A phenylalanine sits partway along a helix of the target, a UPF0236 family protein from Lacticaseibacillus paracasei, offering its ring amid a long stretch of mostly hydrophobic side chains. The design set against it was a 92-residue minibinder.

Target sequence: MNSILQQIITEMMTSFGNSAFDLLTGKLDFANLVIETQKSFGKTLCQLLGVMLEQQDQVLADSSYRKQFFKIKDMRERHVDTSIGTVSFRRRYYEDVRTNERIFLPQFTIQVQHPDD

Starting binder: NNSFDDEEGFSPEDLEKLLKRLREFVKDVLDELKKYKDNSDKFVKKLKKHYKKLKKYAKKHAKNKRVRAFIALLDLYVPMIIAVVAIFDALN

A model of the two together, with the target as the first chain:
Amino acid sequence: MNSILQQIITEMMTSFGNSAFDLLTGKLDFANLVIETQKSFGKTLCQLLGVMLEQQDQVLADSSYRKQFFKIKDMRERHVDTSIGTVSFRRRYYEDVRTNERIFLPQFTIQVQHPDD
Amino acid sequence: NNSFDDEEGFSPEDLEKLLKRLREFVKDVLDELKKYKDNSDKFVKKLKKHYKKLKKYAKKHAKNKRVRAFIALLDLYVPMIIAVVAIFDALN
Repeated sequence: MNSILQQIITEMMTSFGNSAFDLLTGKLDFANLVIETQKSFGKTLCQLLGVMLEQQDQVLADSSYRKQFFKIKDMRERHVDTSIGTVSFRRRYYEDVRTNERIFLPQFTIQVQHPDD
Repeated sequence: NNSFDDEEGFSPEDLEKLLKRLREFVKDVLDELKKYKDNSDKFVKKLKKHYKKLKKYAKKHAKNKRVRAFIALLDLYVPMIIAVVAIFDALN
């Protein structure tokens, strides 16, 4: 928890410091300030979305449905490109105990991301 | 008295002092973040203290358009950081 939050806040503070310095010294115009702020906040939003997806994965892993029908095999990384940036998160990979098929369990309806295989 | 900037009261010396305070603010907030990694309420309290101190200093020069823009940027980032902490706490 605190290492991810620390990373997010560190990056926000660094972005602020750089933009503020450039603004005060006359090196940054308003259009570039808007662009750099959008990049900073977009990155922050993607990091928060990643945290939310990992928490949803934990809830799924703790569910009765999962425990009854699926065995946890390992953790896999996924990267989803969105209009505001790349969302990166880890999720569990499973084996269906009834069929021995290896699968990921669904987390959300994917309507703003690229189609998943 | 310098006539280069009629919006003034903001000399090159005043700018240098504000830039020093900006760098101190960033450093101090990052130090608080490291120190209170397990206590987000304390971090937010310290962040608010540093924010108010820097803003109070900057307001002395608010006739200058760059300083007003700086204050606006500060007022955008700090509440957003506080919101991020609050969202993260709610998710855990």

That phenylalanine is the target's F16, and the binder's first and third helices met around it. Every structure and binding outcome here was computed, not measured. Each round made a few replacements in the reference, the best design up to that point.

## Round 1: Positions 30, 37 and 81

The first model carried L30I/K37G/I81M, which appeared to leave binding unaffected. In helix 3, M81 covered the target's I9, M12 and M13 just as isoleucine had, suggesting that either hydrophobic shape suited this patch. I30 kept target M13 but lost T10, and loop position 37 remained peripheral. The reference stayed.

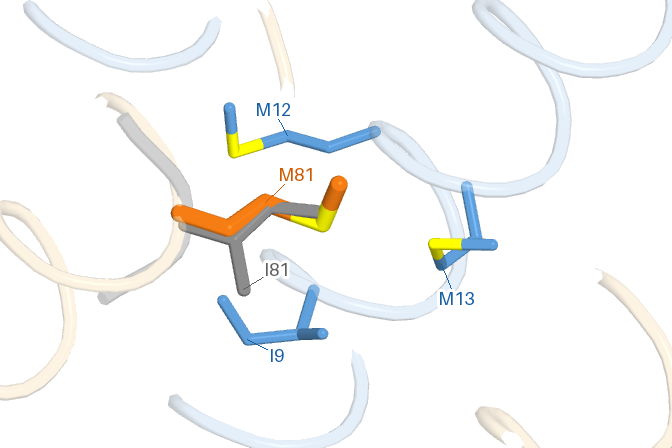
I81M beside target I9, M12 and M13, with the old side chain gray, the new one orange and target residues blue. The close-ups each come from a single predicted structure, whose polar contacts are dashed; the text follows the consensus of the predictions, so the two can differ.

## Round 2: Positions 66, 74 and 91

R66K/L74H/L91F was likely a wash and was not kept. Lysine lost the arginine's hydrogen bond to the backbone of target L24, apparently at little cost. H74 still lay against target F16, while F91 preserved both the packing on target M52 and the backbone hydrogen bond to Q55.

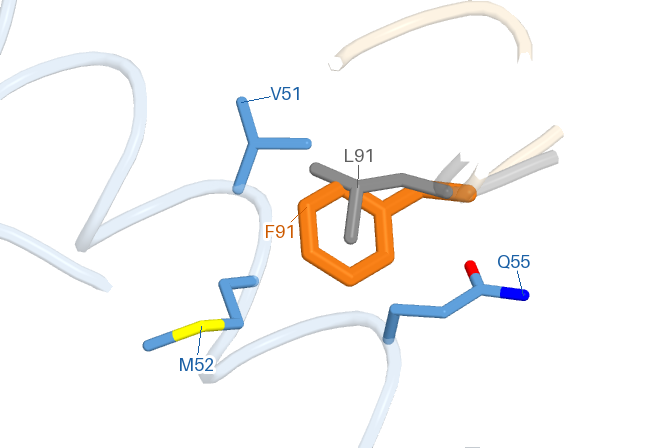
L91F with target V51, M52 and Q55.

## Round 3: Positions 37, 74 and 77

K37E/L74M/Y77W left predicted binding unchanged, so the reference stood. Tryptophan gave up the tyrosine's hydrogen bond to target S15 but kept its packing around M12, F16 and F41 and reached S40. A large ring may have mattered more than the hydroxyl. M74 stayed on target F16, and E37 formed a backbone hydrogen bond with target M1.

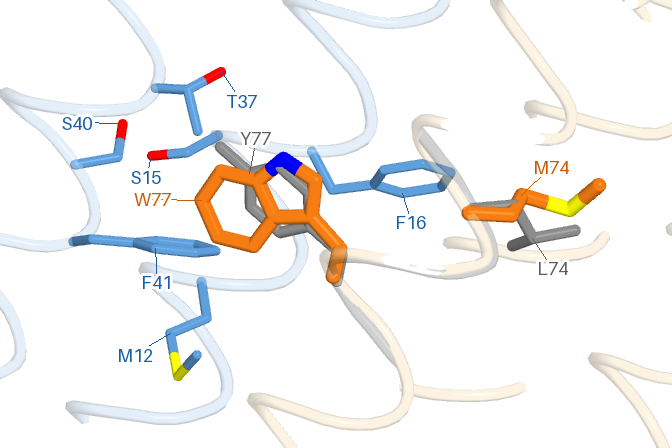
Y77W and L74M among target M12, S15, F16, T37, S40 and F41.

## Round 4: Positions 30, 33 and 76

Modeled next was L30K/L33M/L76I, with no apparent effect on binding, and it was set aside. K30 traded packing on target T10 for a hydrogen bond to T14 while still touching M13, as lysine's long carbon chain and charged tip allow. The binder's M33 and I76 kept their predecessors' partners.

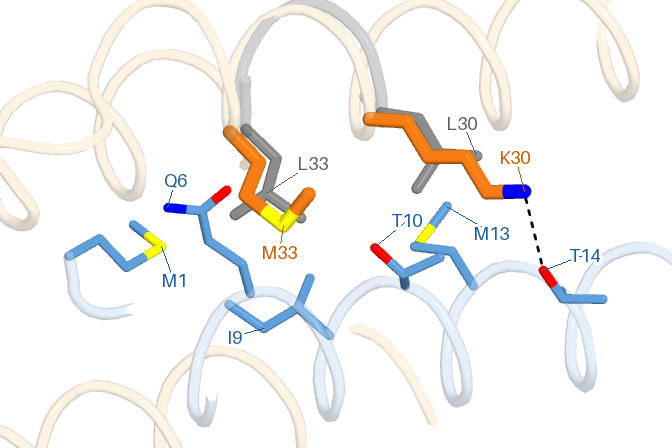
L33M and L30K facing target M1, Q6, I9, T10, M13 and T14.

## Round 5: Positions 29, 30 and 70

V29I/L30I/F70V probably made no difference and was not adopted. The smaller V70 in helix 3 no longer reached target F16, but held A20 and L24 and picked up L23. Other binder residues still covered F16, which may explain the tolerance. I29 remained on target M13, while I30 only grazed the surface.

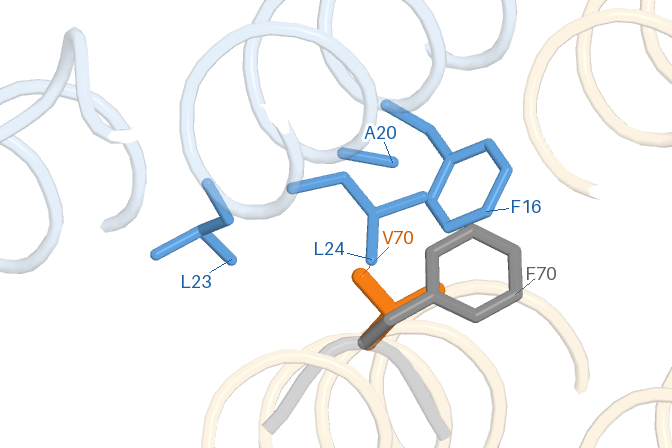
F70V near target F16, A20, L23 and L24.

## Round 6: Positions 15, 66 and 74

L15M/R66P/L74Y was predicted to bind much like the reference, which remained in place. Proline cannot donate a hydrogen bond, and the one from binder position 66 to target L24 disappeared, again suggesting it was dispensable. M15 and Y74 retained the leucines' contacts with target L24 and F16, respectively.

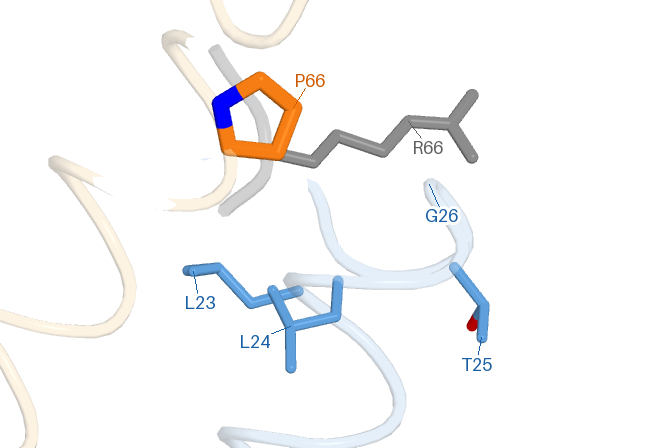
R66P beside target L23, L24, T25 and G26.

## Round 7: Positions 18 and 22

In the model, L18M/L22A seemed to leave binding as it was, and the reference did not change. Alanine was too short to keep the leucine's hold on target F16, A20 and F21, while M18 stayed on L24. The binder's V26 gained contact with F16, perhaps offsetting part of the loss.

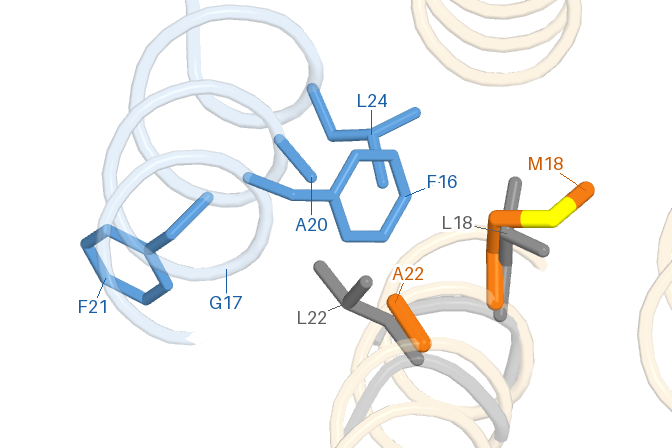
L22A and L18M opposite target F16, G17, A20, F21 and L24.

## Round 8: Positions 76 and 80

L76A/M80F was likely an improvement, and it became the reference. In helix 3, F80 kept the methionine's contacts with target M12 and F41 and extended to T44 and L45, while A76 nearly let go of F41. The broad ring plausibly filled this hydrophobic patch better, with alanine perhaps making room, though neither replacement was tested alone. The binder's Y77 lost its hydrogen bond to target S15, and R66 switched its own to the backbone of target L23.

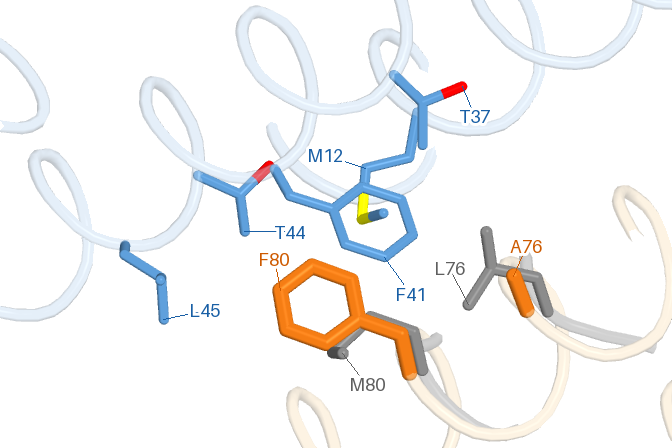
M80F and L76A with target M12, T37, F41, T44 and L45.

## Round 9: Positions 38, 77 and 92

D38Y/Y77T/N92S weakened predicted binding and was dropped. The reference's Y77 had spanned target M12, S15, F16 and F41 and hydrogen-bonded to S40; threonine reached only F16. Since tryptophan had been tolerated, lost bulk was a reasonable suspect. However, S92 also gave up a hydrogen bond to target Q55. Y38, like the aspartate, merely brushed target M1.

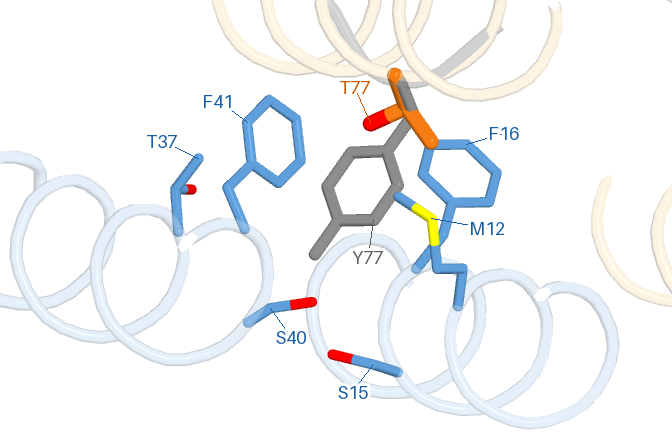
Y77T among target M12, S15, F16, T37, S40 and F41.

## Round 10: Positions 37 and 73

This model carried K37V/L73Y, which appeared to impair binding, so the reference held. Y73 kept the leucine's contacts with target F16, S19, A20 and L33 and added T37. V37 exchanged a backbone hydrogen bond to target M1 for packing on N2 and Q6. The contacts did not clearly explain the decline, although the ring may have crowded its site.

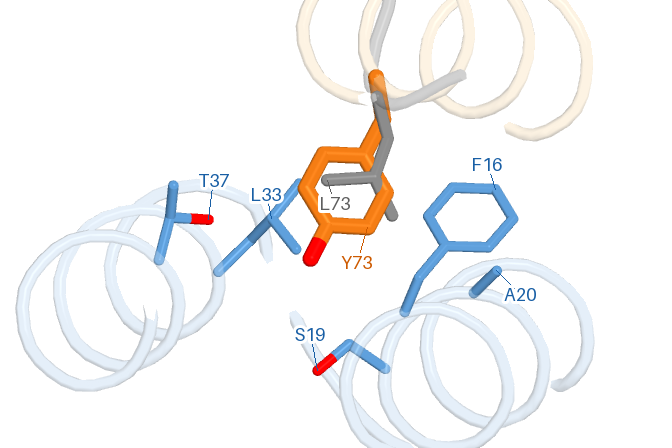
L73Y against target F16, S19, A20, L33 and T37.

## Round 11: Positions 26, 74 and 85

V26D/L74I/V85M was likely neutral and went no further. Aspartate, a poor match for hydrophobic neighbors, loosened helix 1's contact with target M13. The longer M85 settled onto target L5 and I9, so a loss and a gain may have canceled. I74 was yet another side chain able to rest on target F16.

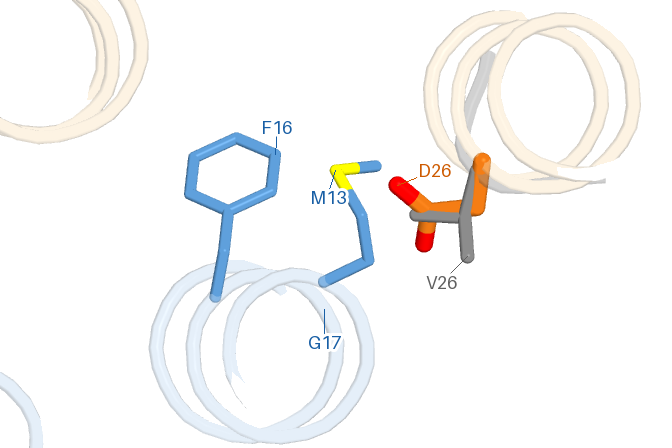
V26D near target M13, F16 and G17.

## Round 12: Positions 2, 41 and 87

N2D/D41K/I87V left computed binding about the same, and the reference was retained. All were at or beyond the interface's edge. The binder's D2 and K41 had no lasting target contact, and V87 skimmed target L48 as isoleucine had.

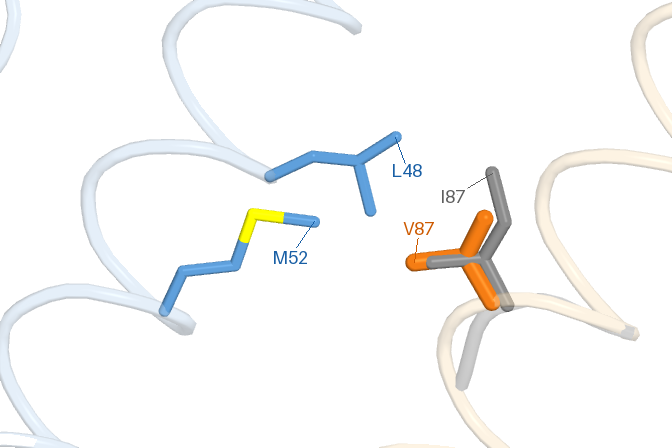
I87V beside target L48 and M52.

## Round 13: Positions 66, 80 and 87

Modeling R66N/F80P/I87V pointed to impaired binding, and the design was discarded. P80 lost target T44 and L45 and scarcely reached M12 and F41; proline can also distort a helix. N66 lost the hydrogen bond to target L23. Because I87V and other replacements at 66 had been tolerated, the proline was the likeliest cause.

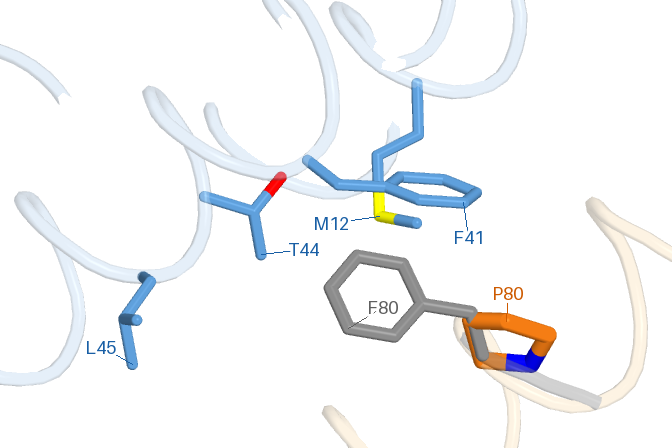
F80P with target M12, F41, T44 and L45.

## Round 14: Positions 73, 87 and 91

L73N/I87V/L91M was likely a step forward and became the new reference. N73 withdrew from target F16, S19 and A20, kept target L33, and hydrogen-bonded to T37. A compact amide may have suited that threonine's hydroxyl better than leucine or bulky tyrosine did. M91 traded a backbone hydrogen bond to target Q55 for packing across V51, M52 and Q55, while V87 fell out of contact. Elsewhere, binder A69, A76 and Y77 gained packing on target F30, F41 and T37, respectively. No single replacement could claim the gain.

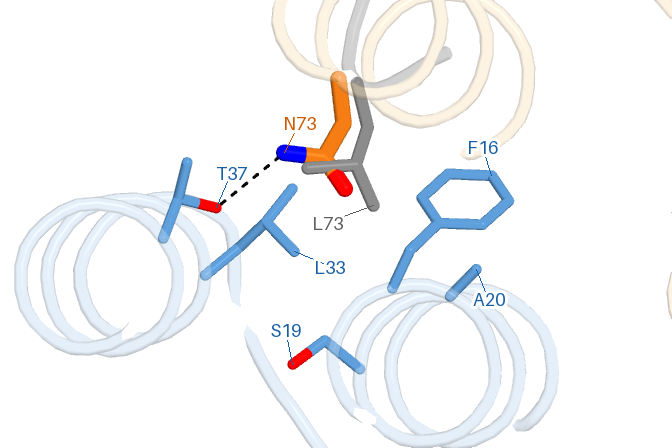
L73N among target F16, S19, A20, L33 and T37.

## Round 15: Positions 15 and 37

L15I/K37E did not shift predicted binding and was not carried forward. I15 loosened its contact with target L24. The backbone hydrogen bond at binder position 37 moved from target M1 to N2, and reversing the charge seemed to matter little in this loop.

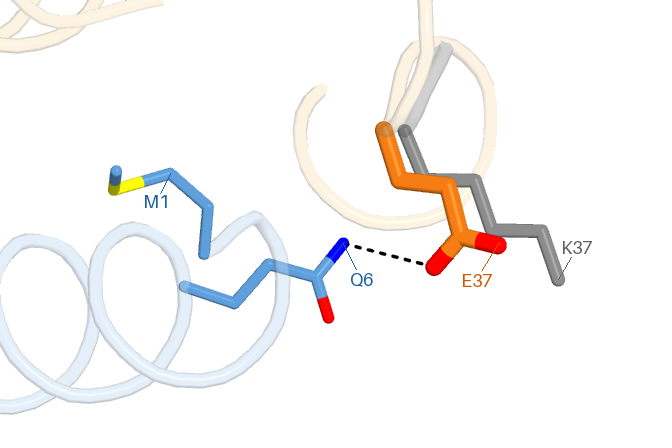
K37E near target M1 and Q6.

## Round 16: Positions 73, 80 and 84

The modeled set was N73L/F80R/V84L, and it appeared to impair binding severely. R80 kept only target F41, losing M12, T44 and L45 and bringing a charge to a largely nonpolar patch. L73 regained its earlier packing but forfeited the hydrogen bond to target T37, while L84 added target L5 and I8. Arginine was a plausible main cause, though the other replacements may have contributed. The reference stayed.

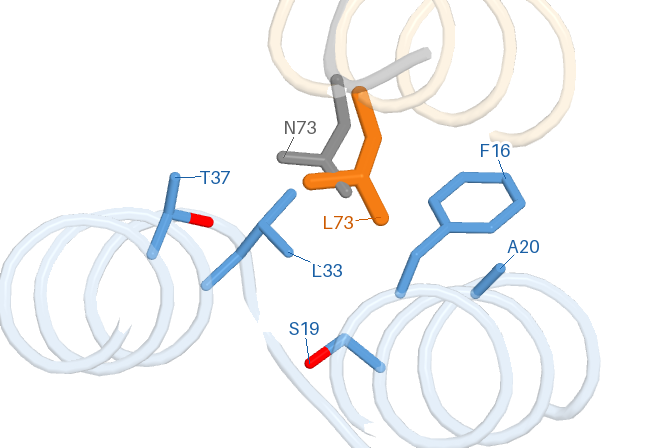
N73L facing target F16, S19, A20, L33 and T37.

## Round 17: Positions 77 and 88

Y77V/F88H was likely a setback and was not kept. Valine held target F16 and F41 but lost M12, T37 and S40, echoing threonine's short reach. H88 hydrogen-bonded to target N2 and kept L5, but surrendered the phenylalanine's packing on I8, L48 and V51. Either loss of hydrophobic coverage could have been responsible.

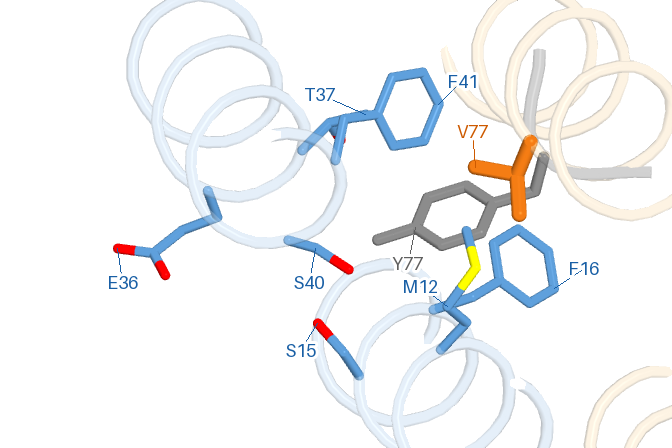
Y77V among target M12, S15, F16, E36, T37, S40 and F41.

## What the target wants

The best design came from round 14. It carried L73N/L76A/M80F/I87V/L91M and was predicted to bind far better than the start, with a confidently modeled interface.

Final binder: NNSFDDEEGFSPEDLEKLLKRLREFVKDVLDELKKYKDNSDKFVKKLKKHYKKLKKYAKKHAKNKRVRAFIANLDAYVPFIIAVVAVFDAMN

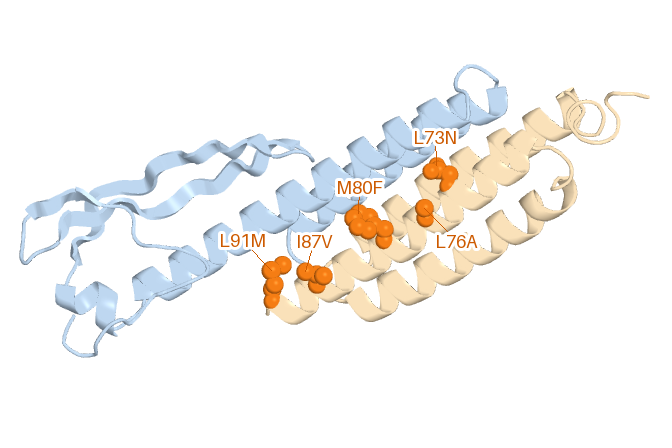
The final complex, with the target pale blue, the binder pale orange and side chains that differ from the start as orange spheres.

The predictions favored an interface carried by the binder's third helix. Position 80 did best with phenylalanine, alongside alanine at 76, covering target M12, F41, T44 and L45. Position 77 seemed to need a large aromatic, either tyrosine or tryptophan. The best design also placed a small polar asparagine at 73 beside target T37, phenylalanine at 88 against target L5, I8, L48 and V51, and methionine at 91 along target V51, M52 and Q55.

Helix 1 supplied a hydrophobic face along target I9, M13, F16 and L24 that forgave local changes. Binder positions 30, 66 and 74 accepted varied chemistry, even though 74 touched F16 itself.

With the caveat that replacements always came in groups, the predictions argued against proline or arginine at 80, short side chains at 77, and possibly tyrosine at 73 or histidine at 88. They favored broad coverage of the target's hydrophobic core, with polar groups placed where a partner was within reach.